Researcher: The target is a YjgF-like protein from Saccharomycetales: MSAKRSNSTITPVRTSQAPPPAASYSQAIKVNGFIYVSGQIPYTPDNKPLPEGATLAEQAEQVIQNVSNILEASNSSLNHIVKANIFLTDMQAQFGEFNQVYAKYFSEHKPARSCVAVKELPLGVPLEMEVVAVERDDTKL

The starting binder is a 115-residue nanobody: QLQLVESGGGLVQAGGSMRLSCAASRNIDTFRVGWHRQAPGKQRELVAKILTVSTKYADSVKGRFTISRDNTKNTVYLQMNSLKVEDTAVYYCAAYDLKTGDSYWGQGTQVTVSS

Modelled complex:
Amino acid sequence: MSAKRSNSTITPVRTSQAPPPAASYSQAIKVNGFIYVSGQIPYTPDNKPLPEGATLAEQAEQVIQNVSNILEASNSSLNHIVKANIFLTDMQAQFGEFNQVYAKYFSEHKPARSCVAVKELPLGVPLEMEVVAVERDDTKL
Amino acid sequence: QLQLVESGGGLVQAGGSMRLSCAASRNIDTFRVGWHRQAPGKQRELVAKILTVSTKYADSVKGRFTISRDNTKNTVYLQMNSLKVEDTAVYYCAAYDLKTGDSYWGQGTQVTVSS
Repeated sequence: MSAKRSNSTITPVRTSQAPPPAASYSQAIKVNGFIYVSGQIPYTPDNKPLPEGATLAEQAEQVIQNVSNILEASNSSLNHIVKANIFLTDMQAQFGEFNQVYAKYFSEHKPARSCVAVKELPLGVPLEMEVVAVERDDTKL
Repeated sequence: QLQLVESGGGLVQAGGSMRLSCAASRNIDTFRVGWHRQAPGKQRELVAKILTVSTKYADSVKGRFTISRDNTKNTVYLQMNSLKVEDTAVYYCAAYDLKTGDSYWGQGTQVTVSS
């Protein structure tokens, strides 16, 4: 292996098409062809929750859209995800509805997945999703 | 591949209404879809887009135009009310595949608003 890369091997990703970071983190980090996407919650790019009464399915759609928009800004896509981690606050009440939405996007491309229940998530949201993806290969378009 | 075909354009008097349709050749449930327009001598601009319940409109059309979709018919609509001469343009349907990152465009339909 040749000489180590300089600071250009770690690149933060920023897009206005996903919620801005609320603390000391990036929406994603690109390094060595991998993209590490921070946990996405069902907030809009304007950093607002969905309207009162939004279903879990609608919240899952927003989360996946946020992930997709960050991947788009990272020269990647949902089909380039290699690992998805999903955090739910109520597995029994939420898993079936979440999984129906998830399957719309991932039933053909099936990344490695963990789905776990947690006590609570930031801002009291019902779900959060983080992913690791690879960058698109420009020659395969 | 995805094909998009616009319809419903034509000539309309200022203050009138018109509805554009965009038929997709297959299921578009996982696509972000929208309408863009290009007036003579101008750059193509976003008019409206929608994924699920989230919509975005250009400031110039807010309150007058409404985007909607019917996934059972693989169709996207643009309802245009209170039309102005400045709305005259070729209107293009666009779809972005969230899974692949690929974009698709229709051929466009002419909307002409006469005073």

How does it sit?

Modeller: All structures and outcomes here are computed, not measured. Numbering runs sequentially along each chain, without an antibody scheme. In the binder's CDR1 loop, Thr30 rests against target Lys104 and Tyr105, while Arg32 hydrogen-bonds to target Asn69 and forms a salt bridge with Glu72. CDR2 lies along the target's helical Glu58, Glu61, Gln62 and Gln65, and reaches Gln17. CDR3 meets target Ser68 and Glu72, pairs with the backbone of Leu78 and Asn79, and forms a salt bridge with Arg136.

Researcher: Is binding gained or reduced with Asp29Gly, Thr30Ser, Thr100Ser and Gly101Pro?

Modeller: Greatly reduced, by prediction, so the starting design remains the baseline. In CDR1, Thr30 loses a methyl group beside target Lys104 and Tyr105; the other three positions only graze the target beforehand. Glycine may loosen CDR1 and proline may distort CDR3, but the mutant cannot be placed reliably, and no single mutation can be blamed.

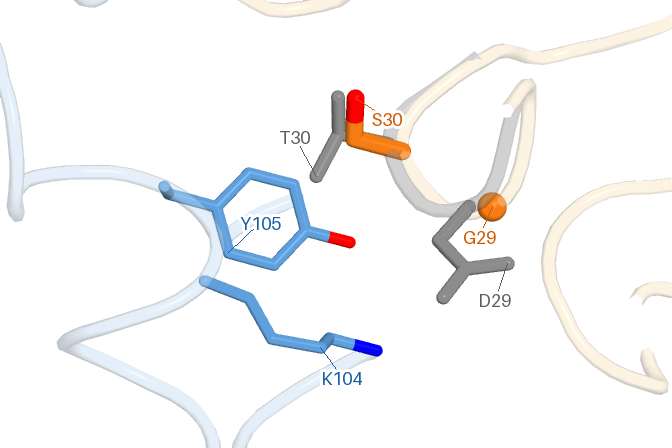
Thr30Ser and Asp29Gly overlaid on the earlier pose near target Lys104 and Tyr105, with old side chains gray, new ones orange and target residues blue. Each close-up shows one of several predicted models, with close polar atoms joined by dashes; some don't hold up in repeat predictions, and the text doesn't count them.

Researcher: Say we engineer Leu51Tyr into the binder. Gain, loss, or no real change?

Modeller: A predicted gain, and this becomes the baseline. In CDR2, Leu51 lies against target Gln65. Tyrosine keeps that contact and adds a hydrogen bond to target Asn69, which binder Arg32 gives up. Binder Ser54 also switches its hydrogen bond from target Gln62 to Gln65. A ring with a polar tip plausibly suits this amide-rich patch.

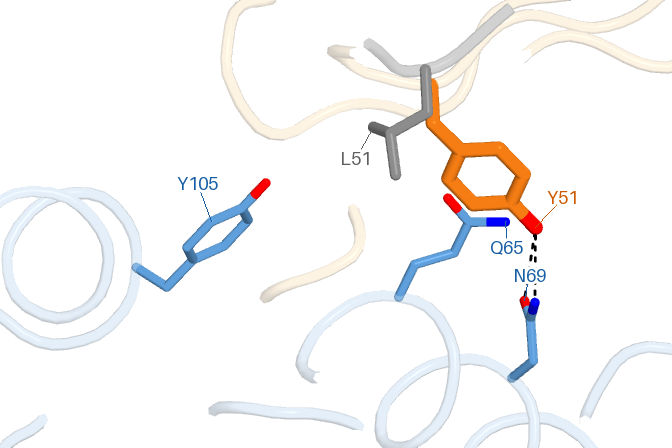
Leu51Tyr with target Gln65, Asn69 and Tyr105.

Researcher: What do Tyr51His, Ser54Asp, Tyr96Asp and Thr100Ser do to affinity?

Modeller: They reduce the predicted affinity, so the baseline stands. His51 and Asp54 both hydrogen-bond to target Gln65, and the Ser100 backbone bonds to target Arg136. However, position 51 lets go of target Asn69, and target Glu72 loses both its packing with binder Tyr96 and its salt bridge with binder Arg32. An aspartate near that glutamate may be repelled, though its effect isn't isolated.

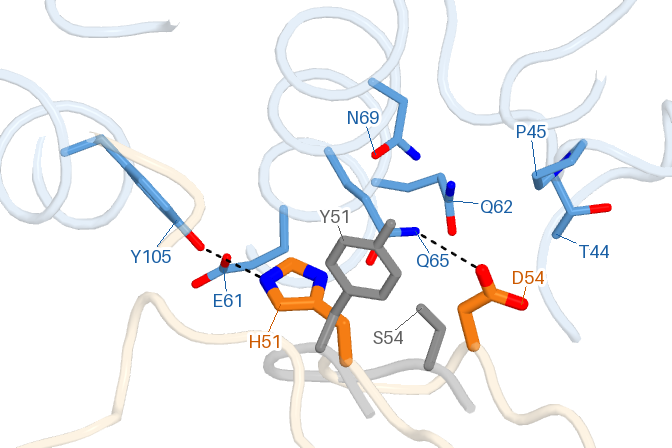
Tyr51His and Ser54Asp with target Glu61, Gln65, Asn69 and Tyr105.

Researcher: Is the mutant with Lys49Asn, Tyr51Gly, Thr100Glu and Gly101Arg an improvement?

Modeller: No, a large predicted regression, and it is dropped. In the baseline, binder Lys49, Tyr51 and the Gly101 backbone hydrogen-bond to target Gln17, Asn69 and Arg136 respectively, while Thr100 is peripheral. Trimming CDR2 while adding bulk to CDR3 could disturb both patches, but there is no dependable pose to confirm that.

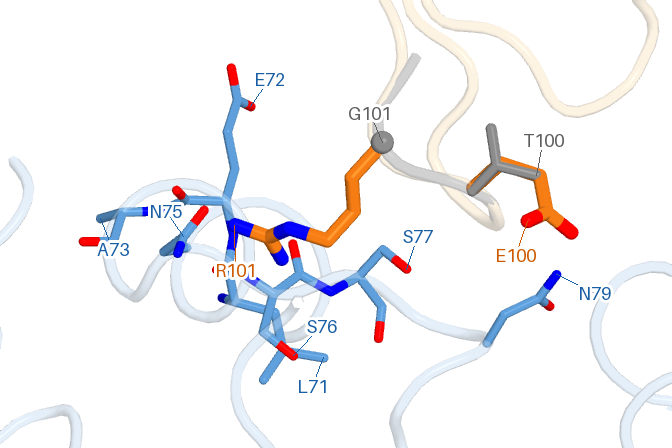
Gly101Arg and Thr100Glu overlaid on the earlier pose near target Glu72, Ser76, Ser77 and Asn79.

Researcher: Do Tyr51Phe, Tyr96Phe, Leu98Arg and Lys99Ser give the target a stronger partner than the baseline?

Modeller: No, a far weaker one is predicted, so none is kept. In the baseline's CDR3, Leu98 sits against target Ser68, and Lys99 lies on target Tyr105 and pairs with Glu108. Serine would lack that reach and charge, and Phe51 lacks the hydroxyl for target Asn69. The mutant's placement is uncertain, so these are only possible causes.

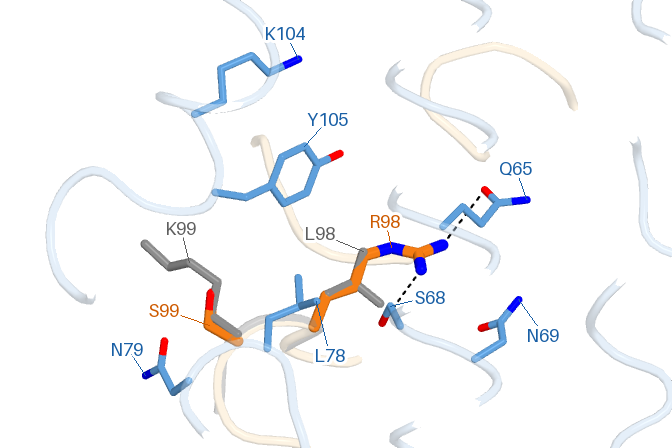
Leu98Arg and Lys99Ser with target Ser68, Leu78, Asn79 and Tyr105.

Researcher: How does Tyr96Phe alone alter the interaction?

Modeller: The modelled interaction is diminished, and Tyr96 stays. Either ring rests on target Glu72. Elsewhere, binder Lys99 loses its salt bridge to target Glu108, while binder Asp29 gains one to target Lys104. The hydroxyl may suit the polar surroundings, but the contacts give no clear explanation.

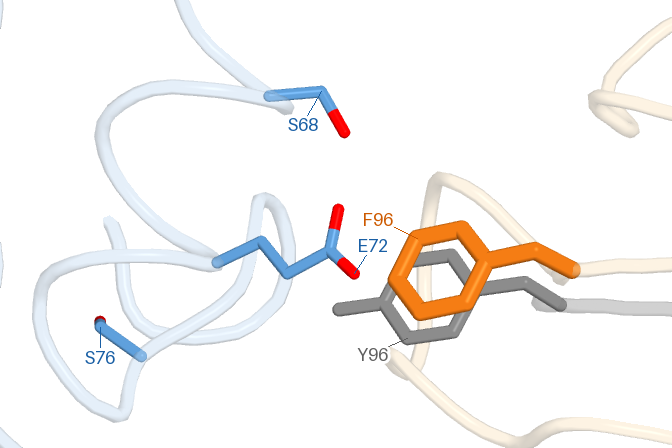
Tyr96Phe with target Ser68, Glu72 and Ser76.

Researcher: Is binding gained or reduced with Ser54Lys?

Modeller: Sharply reduced in the prediction, so the baseline holds. Serine hydrogen-bonds to target Gln65, whereas lysine reaches to target Thr44 and forms a salt bridge with Asp46. Meanwhile, binder Tyr51 loses target Asn69 and binder Val53 loses target Glu61. The long side chain seems to gain its charge pair at the cost of unseating CDR2.

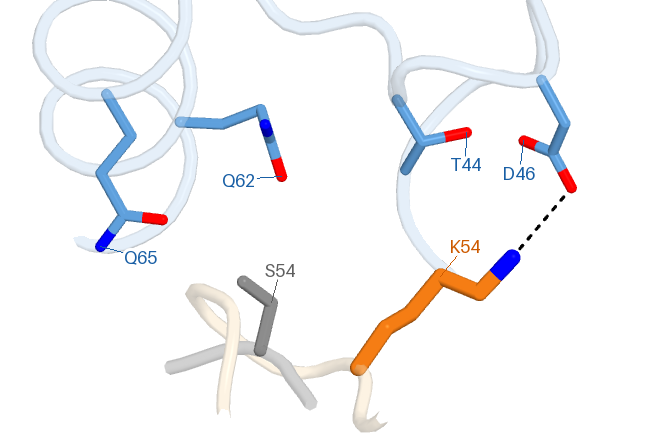
Ser54Lys with target Thr44, Asp46, Gln62 and Gln65.

Researcher: Say we introduce Thr52Val, Val53Ile, Ser54Asn and Thr100Ser. Gain, loss, or no real change?

Modeller: A computed gain, and all four join the baseline. Val52 keeps threonine's contact with target Glu61. Ile53 retains target Glu58 and Glu61 and extends to Leu50 and Gln62. Asn54 hydrogen-bonds to target Gln62 as well as Gln65, and in CDR3 the Ser100 backbone bonds to target Ser77. Modestly larger side chains may fit the helix more fully, although the credit belongs to the group.

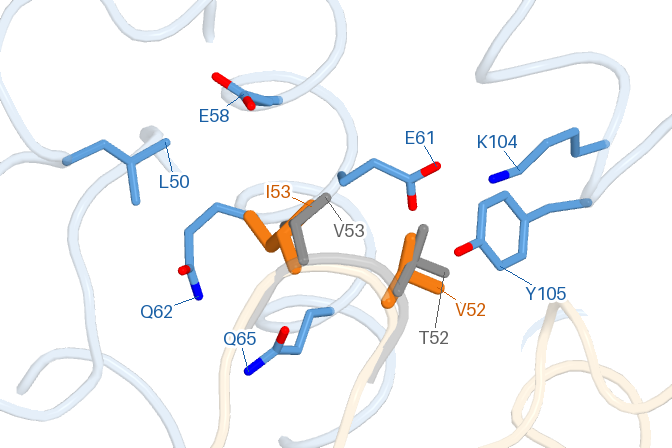
Val53Ile and Thr52Val with target Leu50, Glu58, Glu61 and Gln62.

Researcher: What does Lys56Ile do to affinity?

Modeller: It raises the predicted affinity and is carried forward. This CDR2 lysine only brushes target Gln17, and isoleucine makes no lasting contact, so the interface doesn't explain the gain. A branched side chain might steady the binder's local backbone, but that is conjecture.

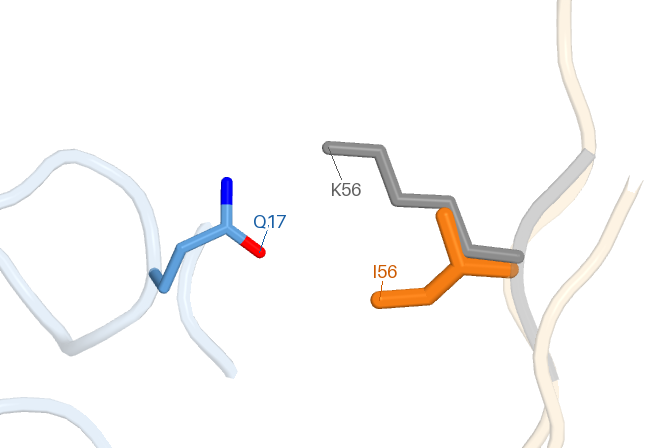
Lys56Ile with target Gln17.

Researcher: Does Tyr51Arg represent an improvement in binding?

Modeller: No, a severe regression is predicted, and tyrosine stays. Arginine still touches target Gln65 but leaves Asn69 for Gln17 and Pro45. Binder Ile53 loses target Glu61 and Gln62, and binder Asn54 loses its bond to that same glutamine. The flexible arginine appears to draw CDR2 away from the helix.

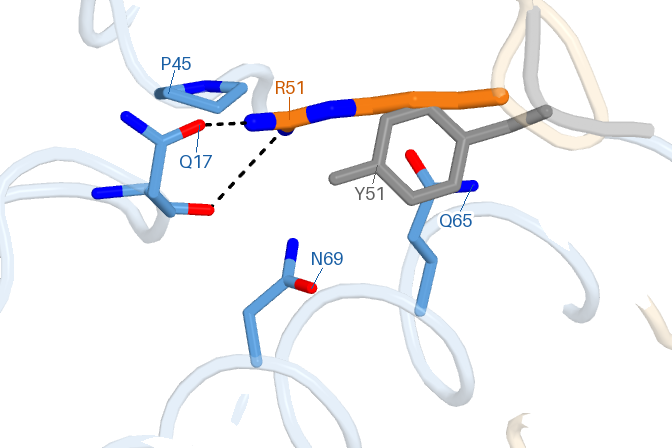
Tyr51Arg with target Gln17, Pro45, Gln65 and Asn69.

Researcher: Does Leu98Phe give the target a stronger partner than the baseline?

Modeller: No, a weaker one as modelled, so Leu98 remains. Phenylalanine preserves the contact with target Ser68 and the backbone bond to Leu78, and adds packing against that leucine. Next door, however, binder Lys99 loses its own backbone bond to target Leu78. The bulkier ring may hinder close pairing of the two chains.

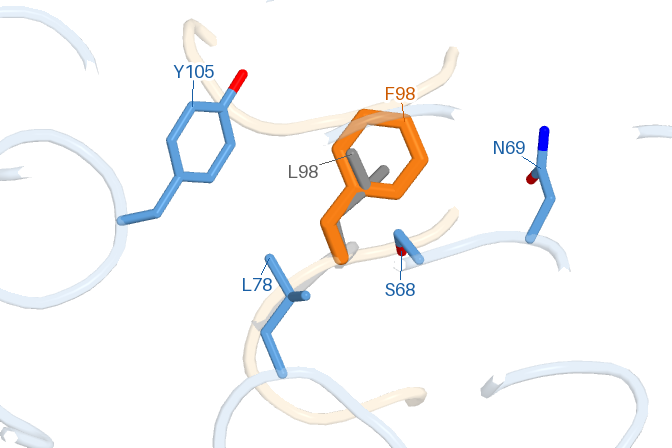
Leu98Phe with target Ser68, Asn69, Leu78 and Tyr105.

Researcher: How does Tyr96Phe alter the interaction on the present baseline?

Modeller: The predicted interaction is diminished again, and the mutation is left out. The ring still lies against target Glu72, and no changed contact accounts for the loss. The same outcome in two backgrounds does suggest that the hydroxyl is useful.

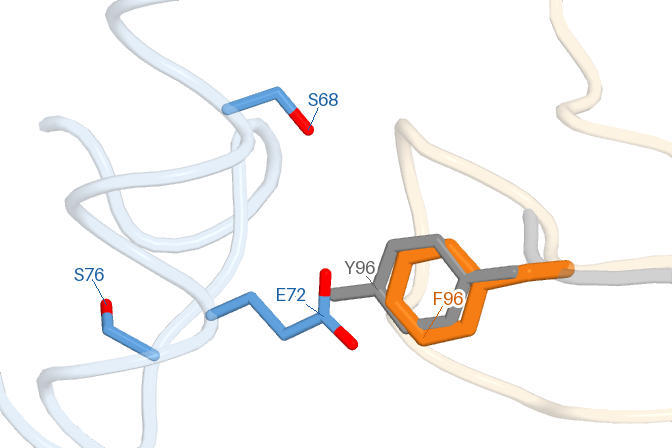
Tyr96Phe beside target Ser68, Glu72 and Ser76.

Researcher: Is binding gained or reduced with Arg32Glu?

Modeller: Predicted binding is heavily reduced, so Arg32 stays. Reversing this CDR1 charge removes the salt bridge to target Glu72 and leaves Glu32 without a stable partner. Binder Tyr51 also loses target Asn69. Repulsion between the glutamates is a likely cause, and a new hydrogen bond from binder Tyr96 to target Glu72 doesn't compensate.

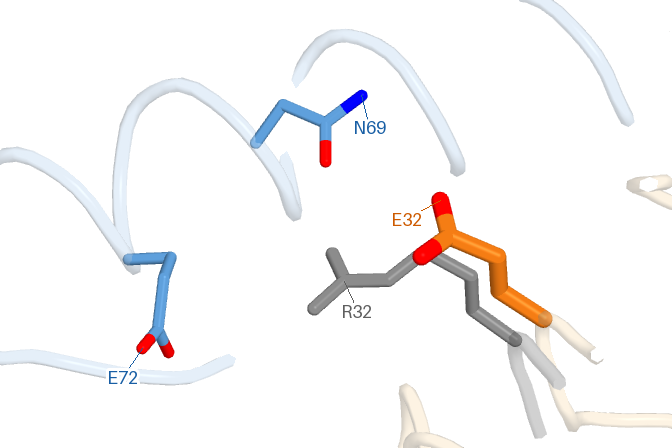
Arg32Glu with target Asn69 and Glu72.

Researcher: Say we make Tyr51Phe on its own. Gain, loss, or no real change?

Modeller: A predicted loss, leaving the baseline as it is. Phenylalanine still covers target Gln65 and Asn69 but cannot form tyrosine's hydrogen bond to the latter. With other contacts unchanged, this points fairly directly to the value of the hydroxyl.

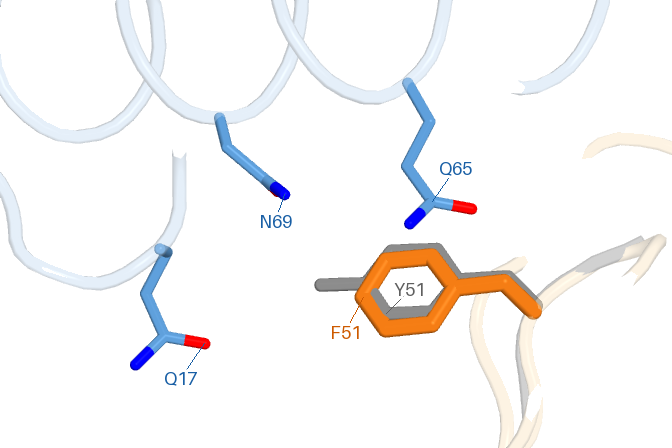
Tyr51Phe with target Gln17, Gln65 and Asn69.

Researcher: What does Tyr51Leu do to affinity?

Modeller: It reduces the computed affinity steeply and is not kept. Leucine touches target Gln65 but neither packs against nor bonds to Asn69. Binder Ile53 loses target Glu61 and Gln62, and binder Asn54 loses its bond to target Gln65. Since phenylalanine costs less, the ring itself probably helps seat the loop.

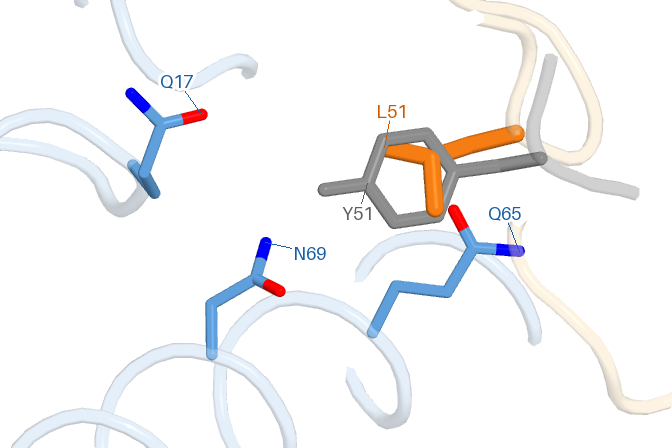
Tyr51Leu with target Gln17, Gln65 and Asn69.

Researcher: Which design is best overall?

Modeller: The one carrying Leu51Tyr, Thr52Val, Val53Ile, Ser54Asn, Lys56Ile and Thr100Ser. It is predicted to bind far better than the start, with a confidently modelled interface. Its sequence is: QLQLVESGGGLVQAGGSMRLSCAASRNIDTFRVGWHRQAPGKQRELVAKIYVINTIYADSVKGRFTISRDNTKNTVYLQMNSLKVEDTAVYYCAAYDLKSGDSYWGQGTQVTVSS

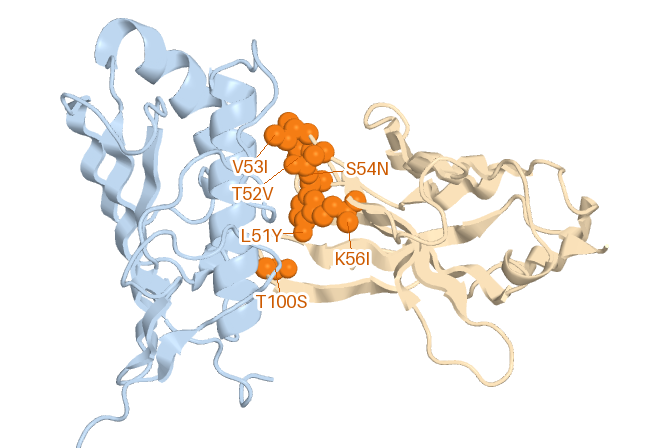
The whole final complex, with the target pale blue, the binder pale orange and side chains that differ from the start as orange spheres.

Researcher: What does this target want from a binder?

Modeller: In CDR2, the predictions favor tyrosine at 51, with its ring against target Gln65 and Asn69 and its hydroxyl bonded to the latter. They favor branched hydrophobic residues at 52 and 53 along the target helix and a short amide at 54 for its glutamines, though these are supported only as a set with Ser100. Binder Lys49 bonds to target Gln17, and isoleucine is preferred at 56 for unclear reasons.

Target Glu72 is best served by a positive charge at binder position 32 and tyrosine at 96. Further along CDR3, Leu98 and Lys99 pair with the target backbone at Leu78 and Asn79, while binder Lys99 and Asp102 complement the charges of target Glu108 and Arg136.

The predictions disfavor long, positively charged side chains at binder positions 51 and 54, an acid at 32, phenylalanine at 98, and removing the hydroxyl at 51 or 96. They tend to reward a new contact when the neighboring packing and backbone bonds survive it.